Helix chemistry on a lysine-rimmed aromatic patch: a minibinder against an ABM domain

The target is an ABM domain-containing protein from Bacillaceae, and the site considered here poses a mixed chemical problem. Its center is greasy and aromatic, with the target's Phe67 and Phe72 exposed on helices. Around them sits a ring of positive charge: Arg21, Lys60, Lys68, Lys73, Lys80 and Lys93. Alongside runs a strand, Ser89 to Ile91, with backbone groups open to hydrogen bonding. A binder has to bury the aromatics without leaving the polar and charged groups unanswered.

Target sequence: MYIVTNTIRVKTGFGDELIARFKETKAIQEFEGFVRLELWRTEGVTEFEELKVCTTWDKKESFEAWFKSESFKKAHSGKKGKSGNVIGSDIHKYEVVVEHAAAVPVE

Starting binder, a 71-residue minibinder: SERERDRVFTRFQQFFFHLYELGEEDLVRIAFEAADEFIRAWDAGESAEVLRRILRRYQRRAAEAARRRAQ

Backbone model:
Amino acid sequence: MYIVTNTIRVKTGFGDELIARFKETKAIQEFEGFVRLELWRTEGVTEFEELKVCTTWDKKESFEAWFKSESFKKAHSGKKGKSGNVIGSDIHKYEVVVEHAAAVPVE
Amino acid sequence: SERERDRVFTRFQQFFFHLYELGEEDLVRIAFEAADEFIRAWDAGESAEVLRRILRRYQRRAAEAARRRAQ
Repeated sequence: MYIVTNTIRVKTGFGDELIARFKETKAIQEFEGFVRLELWRTEGVTEFEELKVCTTWDKKESFEAWFKSESFKKAHSGKKGKSGNVIGSDIHKYEVVVEHAAAVPVE
Repeated sequence: SERERDRVFTRFQQFFFHLYELGEEDLVRIAFEAADEFIRAWDAGESAEVLRRILRRYQRRAAEAARRRAQ
């Protein structure tokens, strides 16, 4: 499993606008090797709002193929608009090296 | 080295997402132009040094555009 996070910081009061962008179905869900997308809201941040887009992939190559394919074709549209409310973003990449799940009842 | 190429690719992605998420028309246009050139060079097998040079050129263009916007 391979995880990529995009940590997005927005001006206070604009977090709900960003969240709304992720409620719509996206083409990323159809891409080979996609496992899930979660949107996390960071707690305890007071001077801005912080949201993390966490995507989980079966392997690194699946994410990289998606980036090459979709960053050109889908993102060139003006639909994102000029929000002006995003302060910045950073991405981080993770390989899942150990995983434990909730215990399954023997019965 | 391939490890160094991979690091440069990640730095390019950080640059791309930063501009894309900011959303300003000029910055987004720079991001798409950068992606087109960088990914072509990447797929052509260019060295980490060549890739880094491409990234630096677009970083300068983005900085200039941001400076003009702040005025």

The poses and the binding effects described below were all computed from structure; none was measured, and whether any of these designs binds in reality is unknown.

In the starting model, the binder's helix 1 lay across the site. Its Phe9, Phe12, Phe16 and Phe17 packed on the target's Phe67, Gln13 and Gln14 made hydrogen bonds, and Glu21 reached the target's Asn6 and Arg21. Helix 2 added Phe32, Ile39 and Asp43, the last in a salt bridge with the target's Lys68. This design was the first baseline.

1. The first candidate carried tyrosine in place of Glu24, in the loop between the binder's two helices. It was predicted to strengthen binding and became the new baseline. Glu24 had made only slight contact with the target's Gly84, whereas Tyr24 packed against it. A likely reason is size: the larger aromatic ring covers loop surface that the glutamate left mostly open.

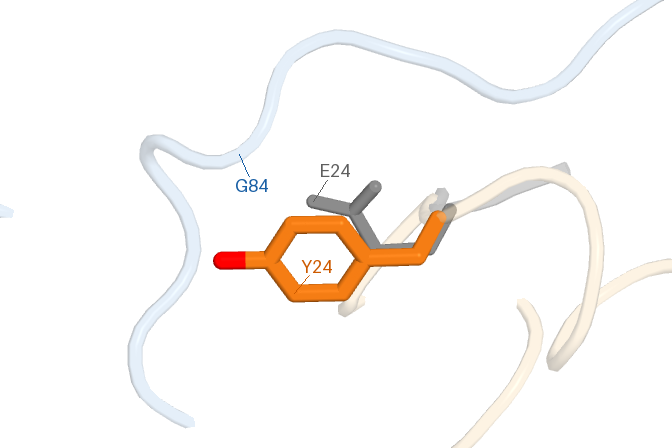
Tyrosine in place of the binder's Glu24, with the old side chain in gray, the new one in orange and the target's Gly84 in blue. In every panel, a dashed line is a polar contact in that particular model; some don't hold up in repeat predictions, and the text doesn't count them.

2. The next candidate combined three substitutions: tyrosine in place of Glu21 on helix 1, and valine in place of Ile39 and tyrosine in place of Trp42 on helix 2. Predicted affinity was essentially unchanged, and the baseline stayed. Tyr21 gave up the glutamate's hydrogen bond to the target's Asn6 but packed on Asn6, Ile8 and Phe22. Val39 kept the isoleucine's packing on Lys68, and Tyr42 packed there more fully than Trp42 had. Losses and gains may have offset each other, but the combination cannot show which mattered.

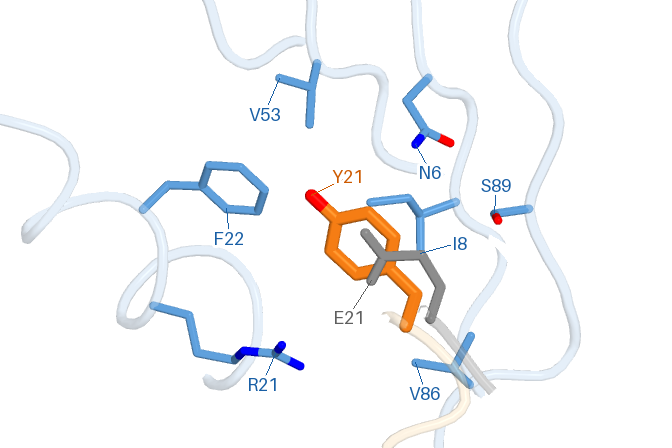
Tyrosine in place of the binder's Glu21, near the target's Asn6, Ile8, Arg21, Phe22 and Ser89.

3. Serine in place of Ile39, on helix 2, was the only substitution in this candidate. It was expected to reduce affinity greatly, so the baseline was kept. Ile39 had packed on the target's Lys68; Ser39 scarcely reached it. Phe9 also lost its contact with Lys68, and Gln13 its hydrogen bond to the target's Glu64. The probable cause is that serine is too small and too polar to replace the isoleucine's greasy surface.

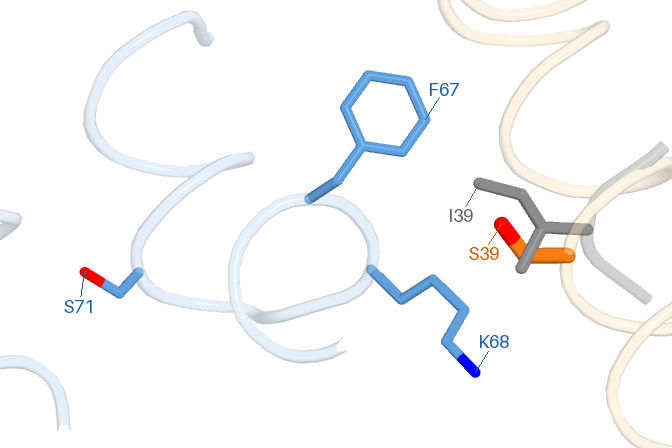
Serine in place of the binder's Ile39, near the target's Phe67, Lys68 and Ser71.

4. This candidate placed tryptophan at two helix 1 positions, in place of Phe9 and Gln14, and valine in place of Ile39 on helix 2. Binding was predicted to weaken greatly, and the baseline stood. In the baseline, Phe9 packed on the target's Glu64, Phe67 and Lys68, while the side chain of Gln14 hydrogen-bonded to the backbone of Ser89 and Ile91. The model could not place the new complex reliably, so there are no new contacts to interpret, and the drop cannot be assigned to any one of the three.

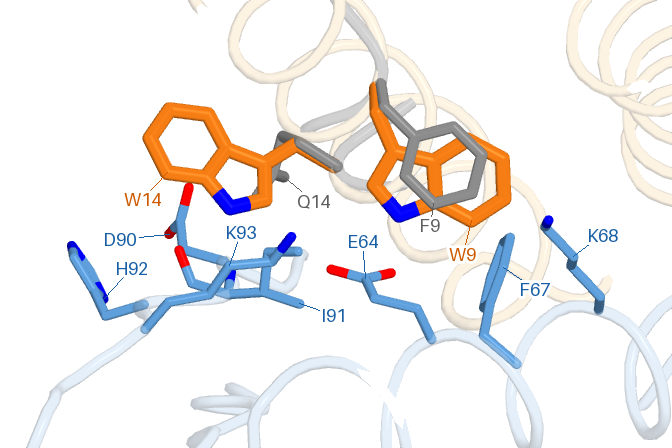
Tryptophan in place of the binder's Phe9 and Gln14, laid onto the earlier design's pose, near the target's Glu64, Phe67, Lys68, Asp90 and Ile91.

5. Isoleucine in place of Glu21, on helix 1, was tested alone. It was predicted to weaken binding by a large margin and was not carried forward. The glutamate had hydrogen-bonded to the target's Asn6 and packed on Ile8 and Ser89. Ile21 packed on Ile8 and Val86 instead, with no polar contact. The inference is that extra greasy contact did not repay the lost hydrogen bond and negative charge.

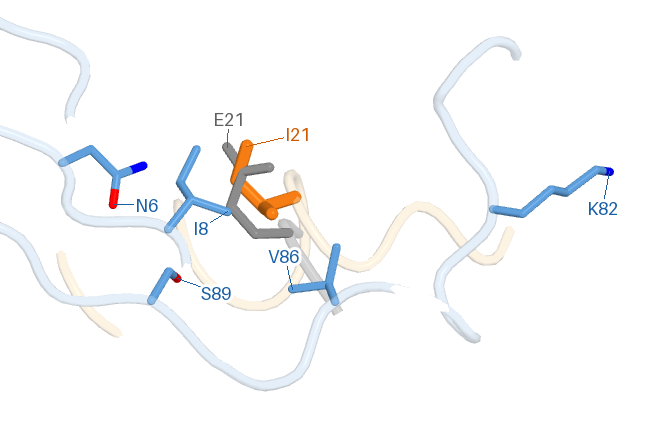
Isoleucine in place of the binder's Glu21, near the target's Asn6, Ile8, Val86 and Ser89.

6. Glutamine in place of Gly23, in the loop just before Tyr24, made up the next candidate. A large loss of affinity was expected, and the baseline remained. The backbone hydrogen bond between this position and the target's Lys82 survived, but the neighboring Tyr24 no longer packed on Gly84. Adding a side chain where there was none may have disturbed the loop, though the contacts alone do not account for so large an effect.

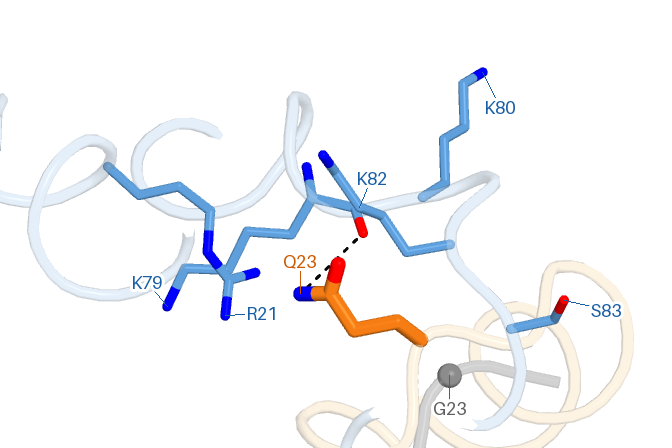
Glutamine in place of the binder's Gly23, near the target's Arg21, Lys80, Lys82 and Ser83.

7. Three aromatic substitutions came together here: phenylalanine in place of Gln13 and tryptophan in place of Glu21, both on helix 1, and tyrosine in place of Val28 on helix 2. The candidate was predicted to bind far more weakly than the baseline, which was retained. Gln13 had hydrogen-bonded to the target's Glu64 and Lys93, and Glu21 to Asn6; Val28 had made no steady contact with the target. No dependable pose emerged, so the contacts cannot explain the result or divide the blame.

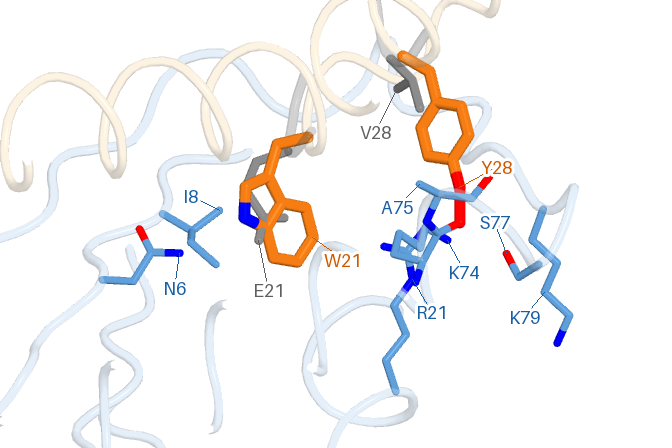
Tryptophan in place of the binder's Glu21 and tyrosine in place of Val28, near the target's Asn6, Arg21, Lys74 and Lys79.

8. Valine in place of Ile39 now stood alone on helix 2. It was expected to leave affinity about where it was, and the baseline did not change. Val39 packed on the target's Lys68 just as Ile39 had. Set beside the serine at this position, the result suggests that a branched greasy side chain is what counts, and that valine's slightly smaller size is tolerated.

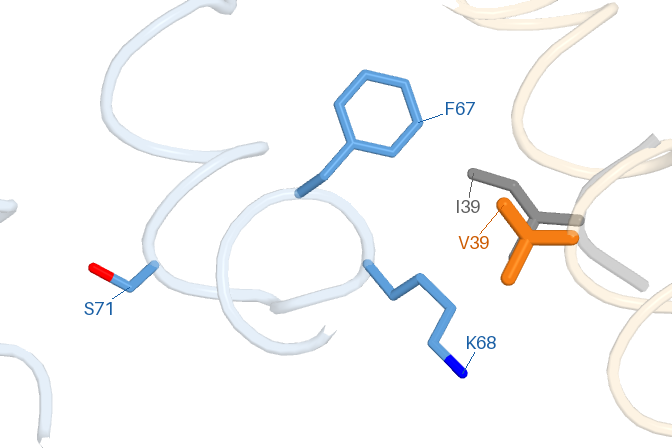
Valine in place of the binder's Ile39, near the target's Phe67, Lys68 and Ser71.

9. Isoleucine in place of Phe17, in the middle of helix 1, was the single substitution. Binding was predicted to weaken greatly, so Phe17 stayed. Ile17 still packed on the target's Phe67 and Ile91, but the hydrogen bond from this residue's backbone to Ser89 was gone, and Phe9 lost its packing on Phe67. Isoleucine is smaller and has no aromatic ring, which probably made it a poorer partner for this surface.

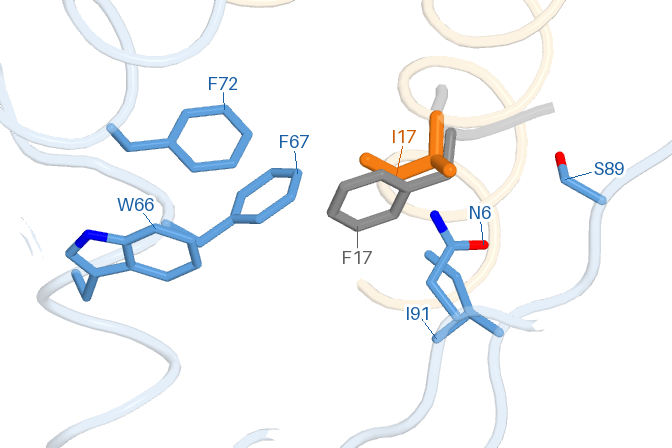
Isoleucine in place of the binder's Phe17, near the target's Phe67, Phe72, Ser89 and Ile91.

10. Glutamine in place of Trp42, on helix 2, was expected to reduce affinity, and the baseline was kept. On paper the local change looks favorable: Trp42 had only grazed the target's Lys68, while Gln42 hydrogen-bonded to it. Elsewhere, Gln13 lost its hydrogen bond to Glu64. These contacts do not clearly explain the loss.

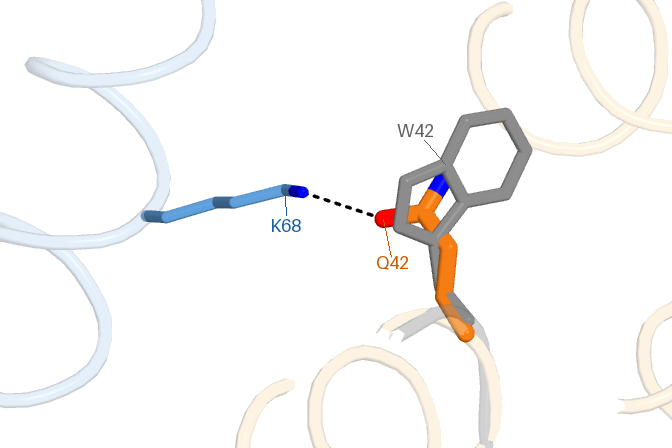
Glutamine in place of the binder's Trp42, near the target's Lys68.

11. Tyrosine in place of Glu21 returned, this time without companions. It was predicted to weaken binding by a wide margin and was set aside. Tyr21 packed on the target's Ile8 and Val86 but lost the hydrogen bond to Asn6, and Gln13 lost its own to Glu64. As with isoleucine, the missing negative charge is a plausible cause. The same tyrosine had come out level alongside Val39 and Tyr42; since Val39 alone was neutral, Tyr42 or the combination may have compensated, but Tyr42 was never tested alone.

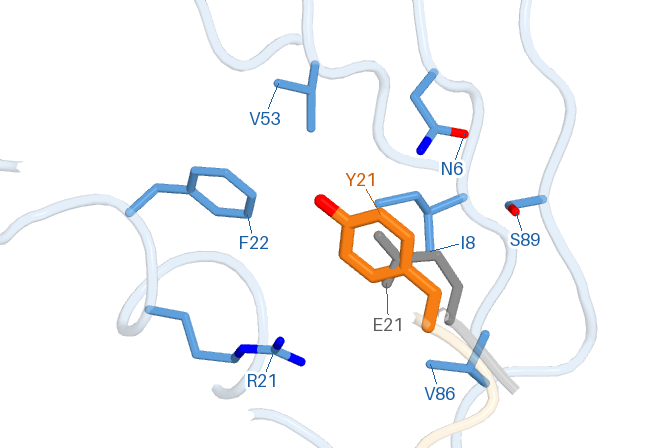
Tyrosine in place of the binder's Glu21, tested alone, near the target's Asn6, Ile8, Arg21, Val86 and Ser89.

12. Leucine in place of Ala35, on the face of helix 2 toward the target, came next. It was predicted to strengthen binding and became the new baseline. Ala35 had barely met the target's Ser71; Leu35 packed on Phe67, Phe72 and Lys73. Phe16 and Phe17 also gained contact with Phe72. The simplest reading is that a larger greasy side chain filled space beside the aromatic patch.

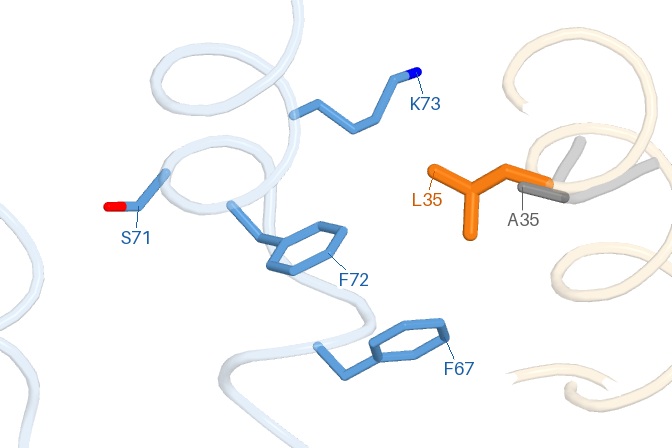
Leucine in place of the binder's Ala35, near the target's Phe67, Ser71, Phe72 and Lys73.

13. This candidate had alanine in place of Arg11 and serine in place of His18, both on helix 1, with arginine in place of the new Leu35. Affinity was expected to fall, and Leu35 was retained. Arg35 hydrogen-bonded to the target's backbone at Phe67, Lys68 and Ser69 and still packed on both phenylalanines. Position 11 made no steady contact before or after, and position 18 only a slight one. A positive charge placed near Lys68 and Lys73 may have hurt, but the three substitutions were not separated.

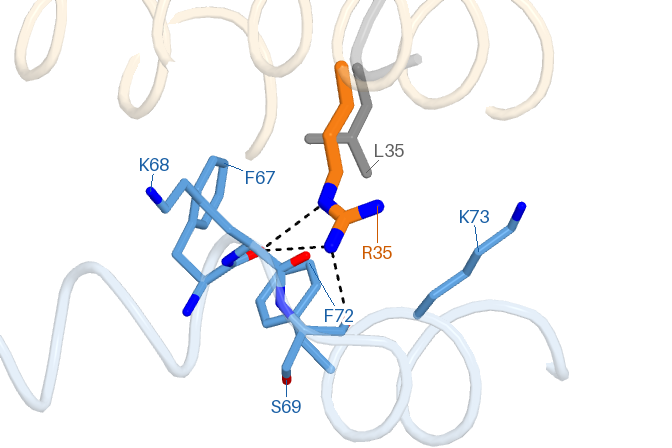
Arginine in place of the binder's Leu35, near the target's Phe67, Lys68, Ser69, Phe72 and Lys73.

14. Tyrosine in place of Glu21 was tried once more, now beside Leu35. Again it was predicted to weaken binding, and the baseline held. In this baseline Glu21 formed a salt bridge with the target's Arg21 as well as the hydrogen bond to Asn6. Tyr21 kept neither, packing on Ile8 and Leu18. An uncharged ring cannot replace a salt bridge, which is the likely reason.

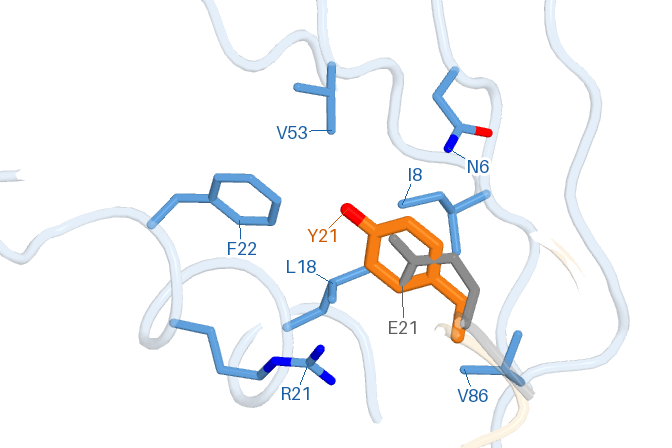
Tyrosine in place of the binder's Glu21 in the Leu35 background, near the target's Asn6, Ile8, Leu18 and Arg21.

15. Leucine in place of Phe9, leucine in place of Glu21 and aspartate in place of Tyr24 were combined. The candidate was expected to lose a great deal of affinity and was not adopted. Leu9 kept only Glu64 of the three target residues Phe9 had packed on. Leu21 packed on Ile8 and Val86 without the glutamate's polar contacts, and Asp24 lost Tyr24's packing on Ser83 and Gly84. Each change removed something, and their shares cannot be told apart.

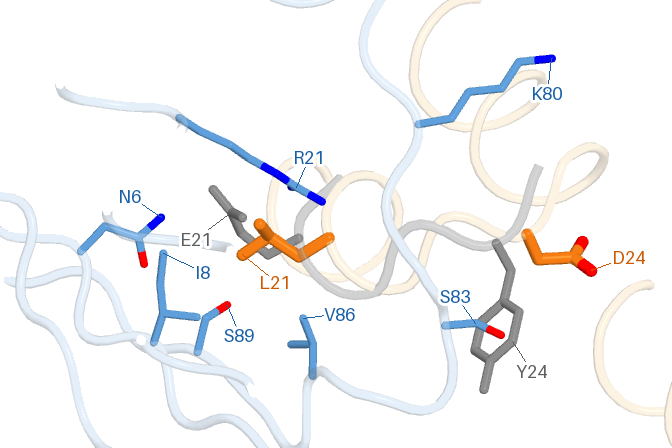
Leucine in place of the binder's Glu21 and aspartate in place of Tyr24, near the target's Asn6, Arg21, Ser83 and Val86.

16. Leucine in place of Phe9, near the start of helix 1, was then tested alone. Predicted affinity hardly moved, and Phe9 stayed in the baseline. Leu9 only skimmed the target's Glu64 and Phe67, where Phe9 had packed on both and on Lys68. The inference is that this packing contributed little.

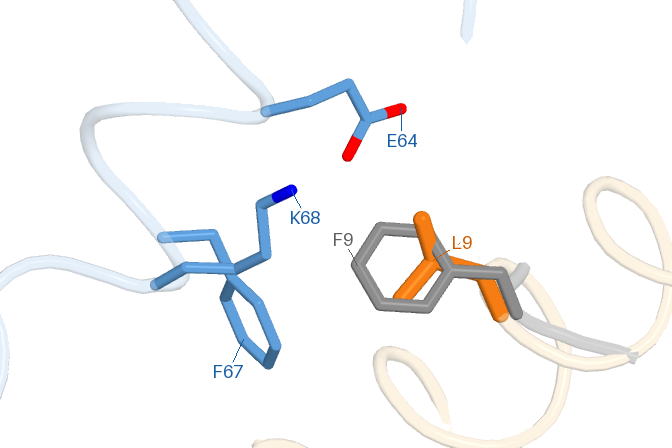
Leucine in place of the binder's Phe9, near the target's Glu64, Phe67 and Lys68.

17. This candidate joined leucine in place of Phe9 and tryptophan in place of Phe16, on helix 1, with aspartate in place of Trp42 on helix 2. It was predicted to strengthen binding and became the new baseline. Trp16 packed on the target's Phe72 and His76, while Asp42 formed a salt bridge with Lys68, taking over from Asp43, which lost its own. Since Leu9 alone was neutral, the gain probably came from Trp16, Asp42 or the combination; no candidate separated them.

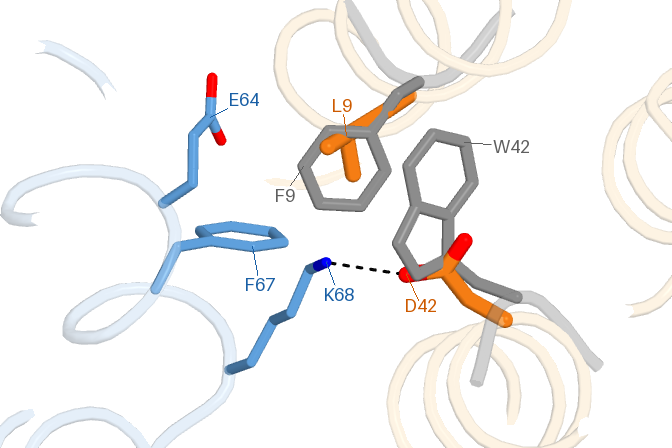
Leucine in place of the binder's Phe9 and aspartate in place of Trp42, near the target's Glu64, Phe67 and Lys68.

That last candidate was the best overall, predicted to bind far more strongly than the starting design. It carries Leu9, Trp16, Tyr24, Leu35 and Asp42.

Final binder: SERERDRVLTRFQQFWFHLYELGYEDLVRIAFEALDEFIRADDAGESAEVLRRILRRYQRRAAEAARRRAQ

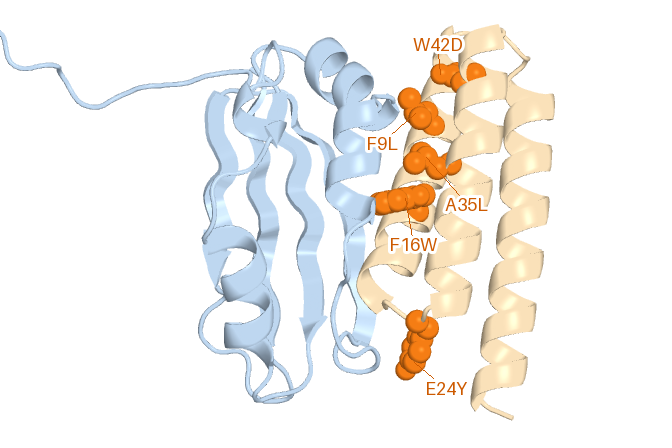
The whole final complex, with the target in pale blue, the binder in pale orange and the side chains that differ from the start as orange spheres.

What this target wants, as far as the predictions go, is a greasy, partly aromatic core with acids at its edge. At the core, they favor phenylalanine at binder position 17, where isoleucine did badly, and leucine at 35, where it improved on alanine. Position 39 wants a branched greasy side chain: isoleucine and valine were equivalent, and serine was costly. Position 9 accepts phenylalanine or leucine.

At the edge, glutamate at position 21 is the most consistently supported choice. It answers the target's Asn6 and Arg21, and isoleucine or tyrosine alone weakened predicted binding. The one level result with tyrosine came with two other substitutions. In the loop, tyrosine at 24 is favored over glutamate, and glycine at 23 over glutamine.

Tryptophan at 16 and aspartate at 42 are supported only as a pair, alongside Leu9. An acid facing Lys68 makes chemical sense, but its separate value is unknown. The roles of Gln13 and Gln14, which hydrogen-bond in the final model, are also open, because they were changed only in combinations that gave no reliable pose.

The predictions advise against trading Glu21 for a greasy or aromatic residue, shrinking the side chains at 17 or 39, and filling the glycine at 23. Adding positive charge beside the target's lysines is also doubtful, though the one candidate that did so carried other changes. A new contact is not enough by itself: glutamine at 42 gained a hydrogen bond and was still predicted to bind less well.